Engineer: The target is a desulfoferrodoxin ferrous iron-binding domain-containing protein from a marine sediment metagenome.

Target sequence: MDVFENCHRISRRCFVRRLATVGISFAIGGLPKPALANVPTVAIDATKLEGNEFEVTVNIFHKGNNIFHYVDKVVLFADGEEVKVWKYSWRRRPESENFSAKTKVSVTQKTVLSLVANCNLHGENKDKGRLVLSLGSVSK

Starting minibinder: PSRAEIRMVLRDIMNMMRWMRQNPGAMSPKPRRKMRRIILRRLQELETGEEMEEDDSEEEVSDGQIYAVVRRLQ

In silico complex, binder last:
Amino acid sequence: MDVFENCHRISRRCFVRRLATVGISFAIGGLPKPALANVPTVAIDATKLEGNEFEVTVNIFHKGNNIFHYVDKVVLFADGEEVKVWKYSWRRRPESENFSAKTKVSVTQKTVLSLVANCNLHGENKDKGRLVLSLGSVSK
Amino acid sequence: PSRAEIRMVLRDIMNMMRWMRQNPGAMSPKPRRKMRRIILRRLQELETGEEMEEDDSEEEVSDGQIYAVVRRLQ
Repeated sequence: MDVFENCHRISRRCFVRRLATVGISFAIGGLPKPALANVPTVAIDATKLEGNEFEVTVNIFHKGNNIFHYVDKVVLFADGEEVKVWKYSWRRRPESENFSAKTKVSVTQKTVLSLVANCNLHGENKDKGRLVLSLGSVSK
Repeated sequence: PSRAEIRMVLRDIMNMMRWMRQNPGAMSPKPRRKMRRIILRRLQELETGEEMEEDDSEEEVSDGQIYAVVRRLQ
């Protein structure tokens, strides 16, 4: 698996110009490495808890986490202020291309959440996600 | 780090070095220099067992520097 993943990650832009051969890429065809301009993408979900609290789930997609490039930091913002930071290292990196984390957020007014996920090599997600929390409700 | 982990990381590093050598035009010069700095840093962190602080150096990393650490780890 790791060797196959290595060949995929190294040779493959995470967005292959010719997607046509993901299933064939491991066939040794001398394929160009995957595009290295792969920033994470994010989504934010929440579930209301008791009182003014929400359990917020951040979902991160990033192709090809490996020892050379990986999501090294995820930051949840509430109205532009950091409320939670998750830090990773190359040895303790997210290995799945889809991963999530959870935290609790207390609100006293309408609050807009946004999310930054950073790849150490390719930079931050473009779309910061958006989730609006109100007393008693959640909306996009 | 365990000897098994070191061997796996060295394998990944040597594969990346080989790929970059075999594909000289596939990576622009700036990302290429950054990748070489990342490689050296991974090797140094394996050797010391400690997480290292980011270095803002833009100094080029030579193959000699990389292979010197590889040899010490083998």

Analyst: All structures and binding effects here are computed predictions, untested by experiment.

Engineer: What does the first round's swap, D12F in binder helix 1, do?

Analyst: It is predicted to weaken binding, so the starting design remains the reference. Asp12 only grazes the target's Ile67 and Phe68. Phenylalanine settles against Ile67, but the binder moves, its Pro1 and Val9 losing target Arg91 and Trp90, respectively. Those losses may outweigh the gain.

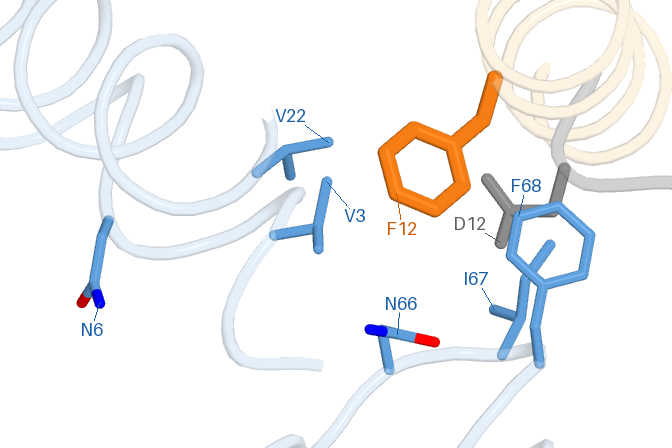
D12F near target Ile67 and Phe68, with the old side chain gray, the new one orange and target residues blue. Dashes in these pictures mark polar contacts in a single prediction; the text goes by what most predictions agree on, which may be fewer bonds.

Engineer: And E5Q, in the same helix?

Analyst: That ranks lower. Neutral glutamine cannot keep Glu5's salt bridge to target Arg91. The repositioned binder gains contacts with target Ile67, but its Ile13 and Lys34 slip off target Phe68 and Leu121.

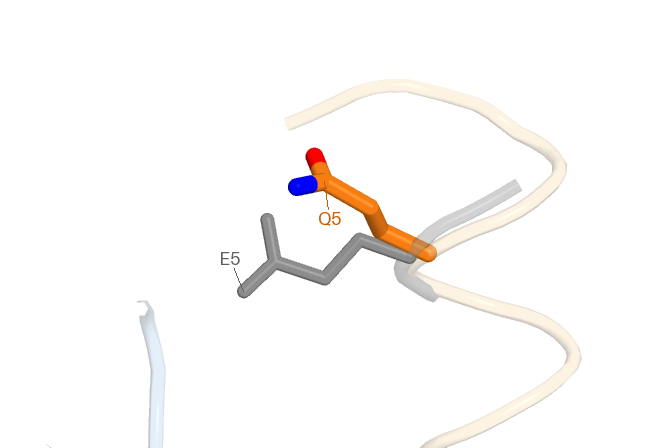
E5Q, with the old binder overlaid on the new pose.

Engineer: How about D12L?

Analyst: Predicted binding is about unchanged, and the reference stays. Leucine rests against target Ile67 and Phe68, which aspartate only brushes, while binder Pro1 leaves target Arg91. The added hydrophobic contact brings no evident net benefit.

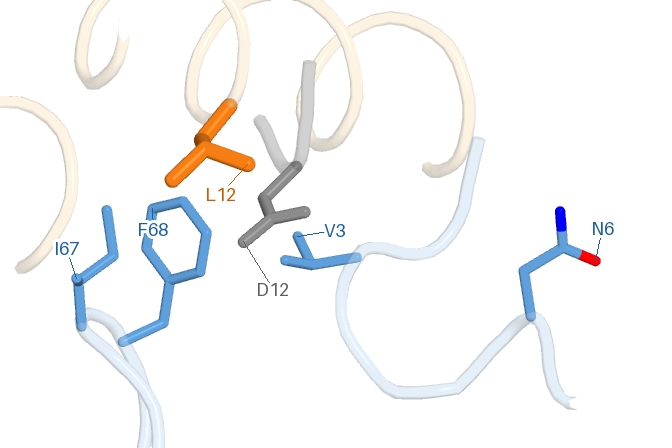
D12L beside target Ile67 and Phe68.

Engineer: What if helix 2 takes M35H, I38E, R42V and E45Q?

Analyst: They are expected to reduce affinity sharply, and the binder cannot be placed reliably. In the reference, Met35 and Ile38 cover target Phe68, while Arg42 and Glu45 hydrogen-bond to the target's Ile67 backbone and Trp90. Polar groups against a phenyl ring could be costly, as could losing arginine's bond, but no swap is isolated.

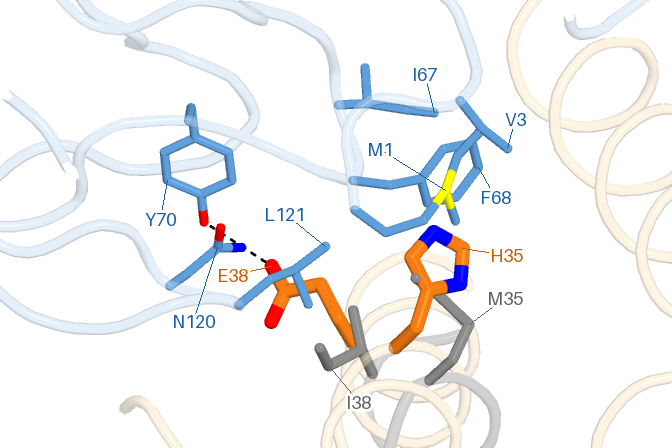
M35H and I38E near target Phe68 and Leu121.

Engineer: And P1K, D12E, R42Q and E45L?

Analyst: This set ranks far lower, with no dependable binding geometry. It alters residues touching or skimming target Arg91, Ile67, Phe68 and Trp90. Leucine's side chain cannot replace Glu45's hydrogen bond, and glutamine lacks Arg42's reach and charge. Either may contribute.

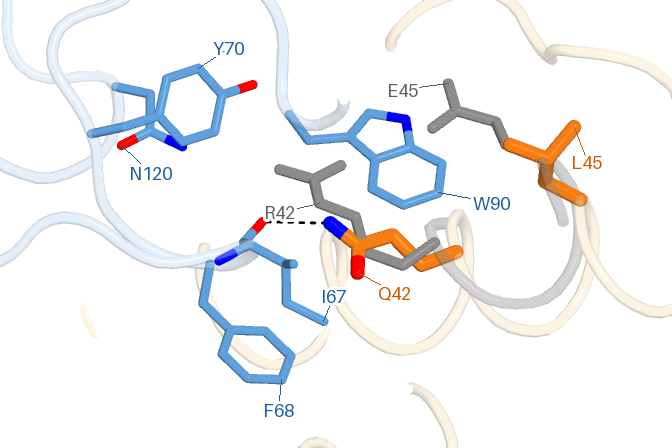
R42Q and E45L near target Ile67 and Trp90.

Engineer: What comes of V9M in helix 1?

Analyst: It is predicted to diminish binding greatly. Methionine keeps valine's contact with target Trp90 and adds Ile67. The binder shifts, gaining target Pro34 and Ala35, while its Leu46 and Pro1 lose Trp90 and Arg91. The longer side chain may fit poorly beside the tryptophan.

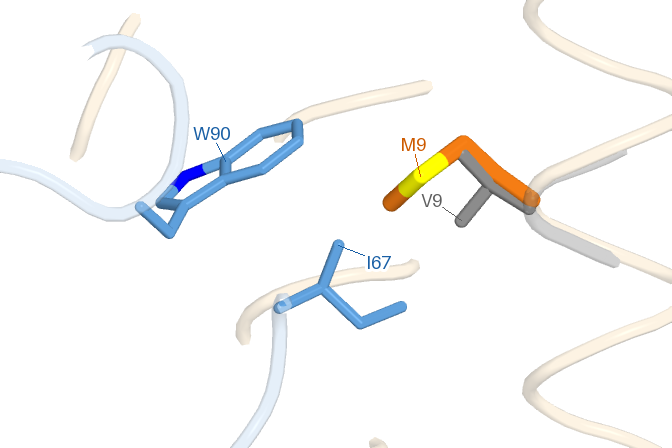
V9M with target Ile67 and Trp90.

Engineer: How does E5D fare?

Analyst: It is predicted to destabilize the complex. Aspartate keeps the charge but loses the salt bridge to target Arg91, plausibly because it is one carbon shorter. Binder Leu46 also leaves target Trp90, although binder Ile38 gains target Leu121.

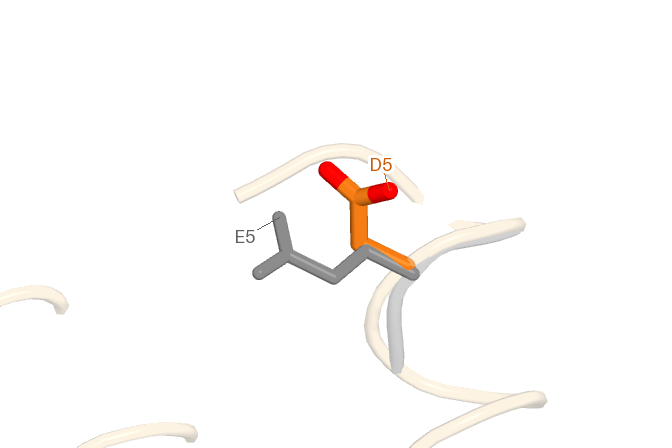
E5D, with the old binder overlaid on the new pose.

Engineer: And E5R?

Analyst: That ranks much lower. Arginine pairs with target Glu95 instead of Arg91, and the binder's Val9 and Leu46 come away from target Trp90. The reversed charge seems to pull the binder out of register, despite a new backbone hydrogen bond between its Glu45 and target Arg91.

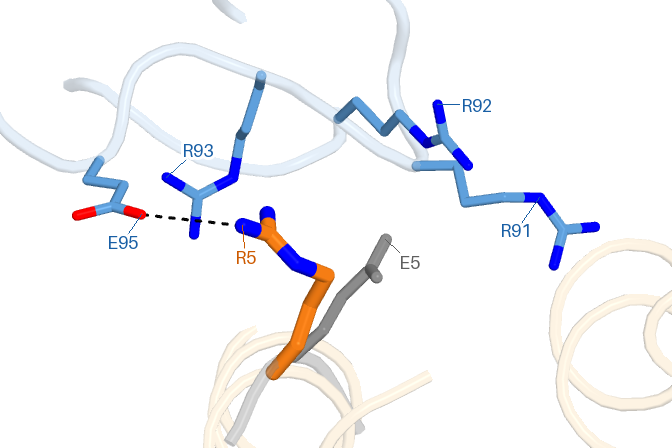
E5R near target Arg91 and Glu95.

Engineer: What about E5I, W19M, M35L and E45S together?

Analyst: They are expected to reduce affinity. Met19 finds target Leu31, where Trp19 has no steady partner, and Leu35 retains target Phe68. However, Ile5 forfeits the salt bridge and the short Ser45 scarcely reaches target Trp90. These losses may dominate, though their shares are unknown.

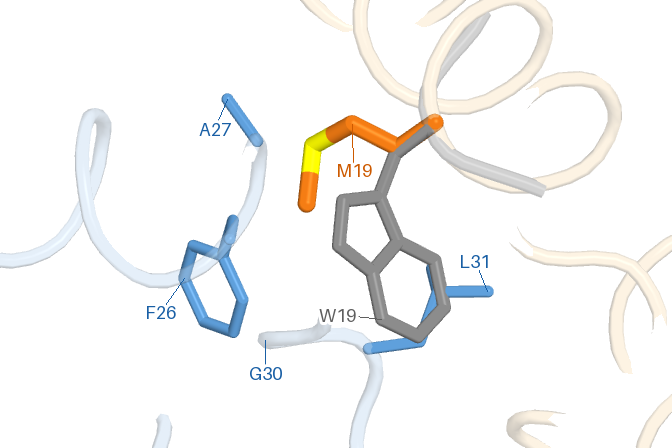
W19M near target Phe26 and Leu31.

Engineer: What does P31I do in helix 2?

Analyst: It is predicted to strengthen binding and becomes the reference. Pro31 has no lasting contact, whereas isoleucine meets target Leu121, a good hydrophobic match that may also suit the helix. As the binder adjusts, its Ile38 reaches Leu121, its Lys34 hydrogen-bonds to that residue's backbone, and its Glu54 bonds to target Tyr70. Binder Pro1 and Leu46 lose their contacts.

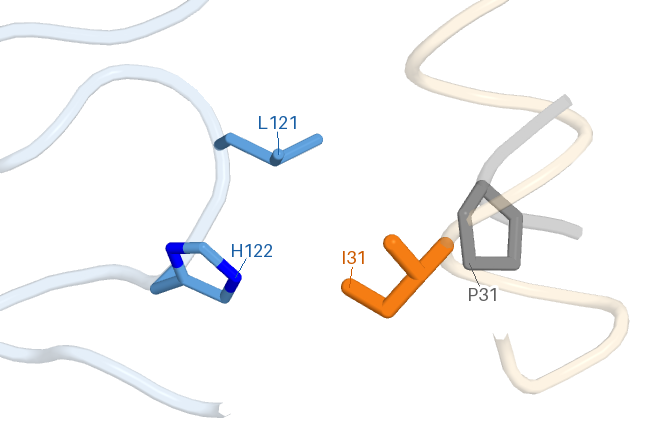
P31I beside target Leu121 and His122.

Engineer: From there, how do I13R, M16L, I31T and E54L compare?

Analyst: The combination ranks lower. Leu16 and Thr31 preserve contact with target Phe68 and Leu121, but Arg13 hardly meets the Phe68 ring that Ile13 covers. Leu54 gives up target Tyr70 and Asn120, and binder Lys34 and Glu51 lose hydrogen bonds. The cost may be spread across these sites.

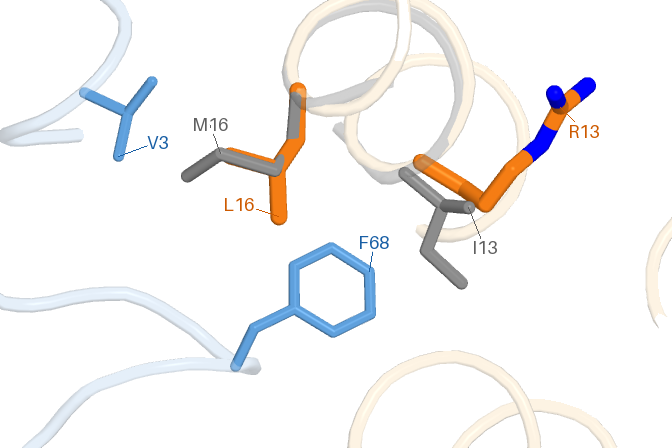
M16L and I13R near target Val3 and Phe68.

Engineer: And E5S, R11E, N15E and M35R?

Analyst: They are predicted to destabilize the complex severely, leaving no trustworthy pose. Binder Arg11 and Asn15 have little contact to lose. Removing Glu5's salt bridge and replacing Met35 with a charge beside target Phe68 are plausible causes, neither tested separately on this reference.

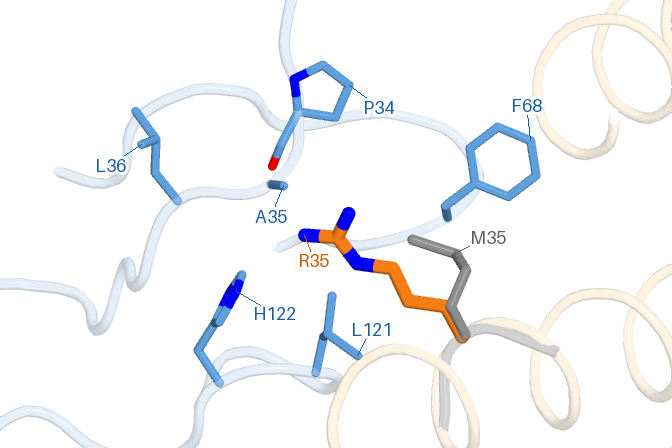
M35R overlaid on the earlier pose, near target Phe68 and Leu121.

Engineer: What happens with I31E alone?

Analyst: It is predicted to weaken binding. Glutamate loses isoleucine's contact with target Leu121, and binder Glu54 lets go of target Tyr70 and Asn120, although binder Leu46 regains target Trp90. This suggests that position 31 prefers a hydrophobic side chain able to reach Leu121.

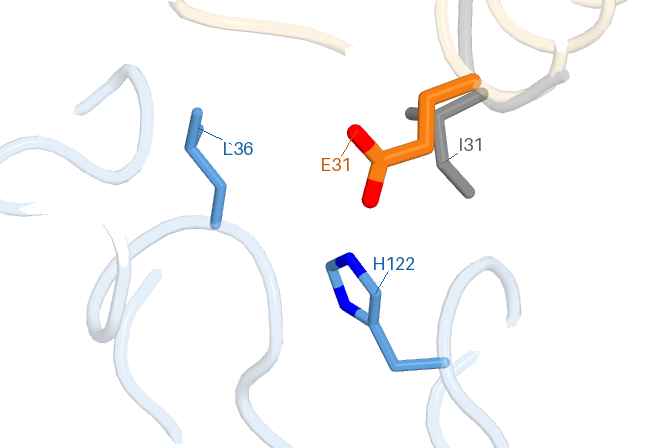
I31E near target Leu36 and His122.

Engineer: How about E5K, I13L, I38T and E51R?

Analyst: These are expected to reduce affinity greatly, and the binder's placement becomes uncertain. Its Glu5 and Glu51 pair with target Arg91 and Arg92 in the reference, so reversing both charges could cause repulsion. Threonine also offers target Phe68 and Leu121 less hydrophobic surface than Ile38 does.

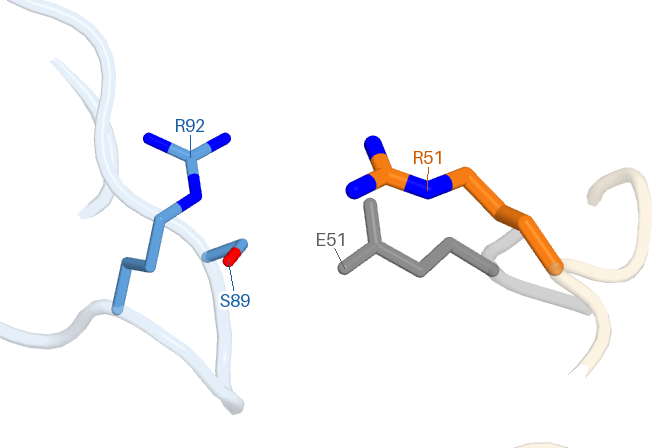
E51R beside target Ser89 and Arg92.

Engineer: And E54N, in the loop after helix 2?

Analyst: It ranks about level and is not kept. Asparagine trades glutamate's contacts with target Tyr70 and Asn120 for a hydrogen bond to target Asp72, while binder Glu51 loses its salt bridge. The exchanges may roughly cancel.

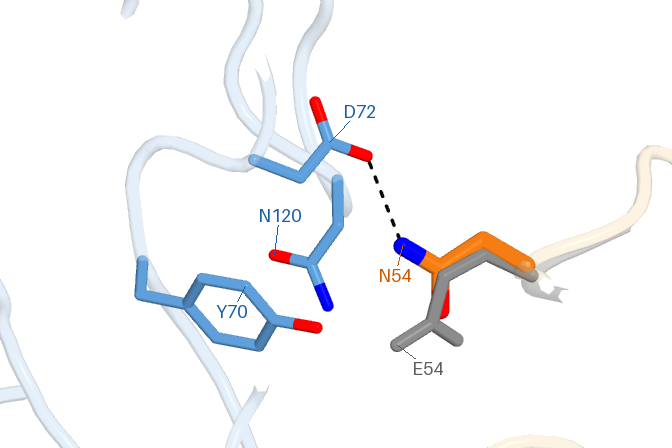
E54N among target Tyr70, Asp72 and Asn120.

Engineer: What do D12M, W19R, A26W and M35I give?

Analyst: Expected affinity hardly changes, so the reference stands. Met12 engages target Ile67, and position 35 switches from target Phe68 to Leu121. Arg19 loses target Leu31, and Trp26, like the alanine it replaces, only skims the target. Gains could be masking losses.

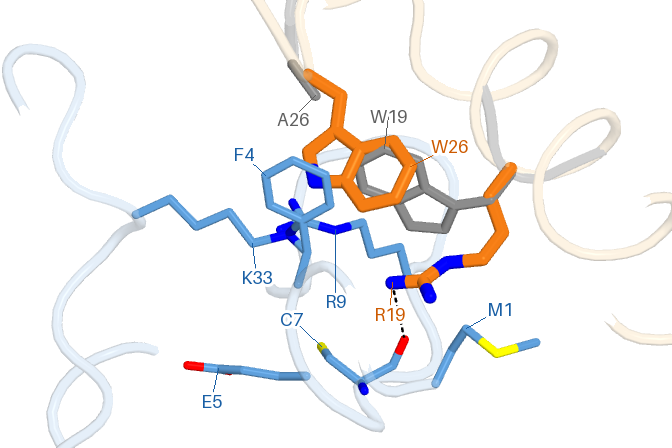
W19R and A26W near target Phe4, Glu5 and Lys33.

Engineer: How do V9E, M35L, R42L and E51R fare?

Analyst: They are predicted to diminish binding steeply, and no reliable arrangement of the complex emerges. In the reference, Val9 and Arg42 lean on target Trp90, Met35 meets target Phe68, and Glu51 bonds to target Ser89 and Arg92. Leu35 stays hydrophobic, but Glu9 brings a charge to a nonpolar contact, Leu42 cannot supply arginine's hydrogen bond to the target's Ile67 backbone, and Arg51 could repel target Arg92. Their individual effects cannot be separated.

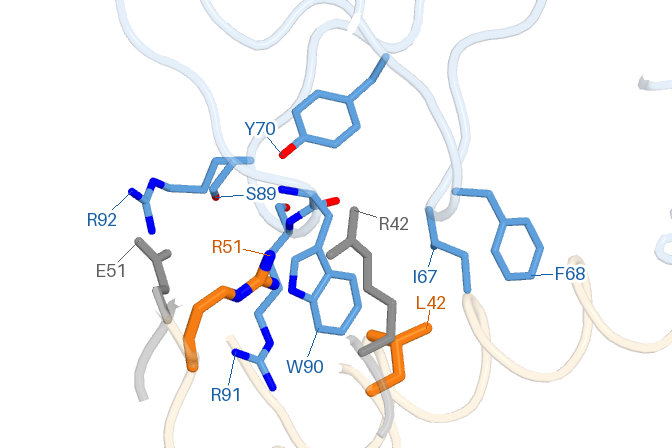
R42L and E51R overlaid on the earlier pose, near target Ile67, Ser89, Trp90 and Arg92.

Engineer: And P1M, M16R, S57G and E58D?

Analyst: Together they are predicted to boost binding, and all are carried forward. Met1 lies against target Trp90 and Arg91, where proline only grazes Arg91. Arg16 keeps methionine's contact with target Phe68, perhaps through a cation–π interaction. Binder positions 57 and 58 have no steady contact before or after. Met1 may help, but no swap can be credited alone. The gain comes despite binder Glu5 and Glu51 losing their salt bridges and binder Ile38 leaving target Leu121.

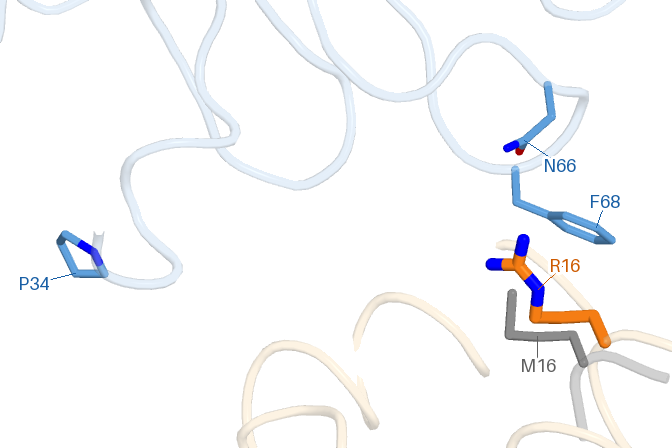
M16R near target Pro34, Asn66 and Phe68.

Engineer: Which design is best overall?

Analyst: The one carrying P31I, P1M, M16R, S57G and E58D. It ranks far higher than the start, with a confidently predicted interface.

Final sequence: MSRAEIRMVLRDIMNRMRWMRQNPGAMSPKIRRKMRRIILRRLQELETGEEMEEDDGDEEVSDGQIYAVVRRLQ

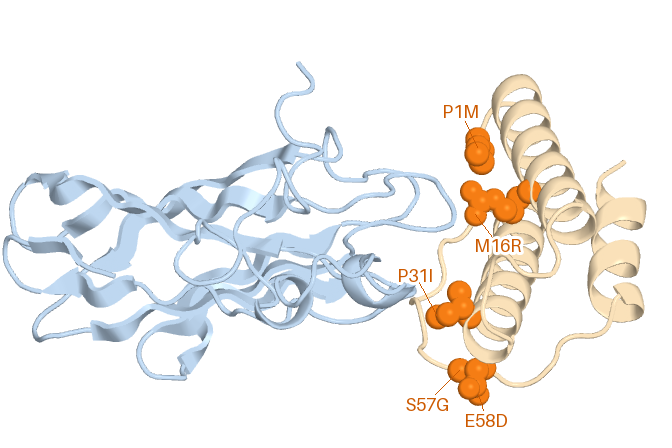
The final complex, with the target pale blue, the binder pale orange and side chains that differ from the start as orange spheres.

Engineer: So what does this target want from a binder?

Analyst: The predictions favor covering its loop residues Phe68, Trp90 and Leu121, mostly with hydrophobic side chains. The binder's Ile13, Met35, Ile38 and Ile39 surround Phe68, joined by Arg16. Its Met1 and compact Val9 meet Trp90, and its Ile31 and Lys34 meet Leu121. Long polar side chains add hydrogen bonds: binder Arg42, Glu45, Glu51 and Glu54 reach the target's Ile67 backbone, Trp90, Ser89 and Tyr70, respectively, though position 54 tolerates asparagine.

Glutamate remains the favored choice at binder position 5, even though its salt bridge is absent from the final model. The predictions argue against arginine there, methionine at 9 and glutamate at 31. They also disfavor replacing Arg42 or making positions 35 and 38 polar, but that evidence comes only from combined swaps.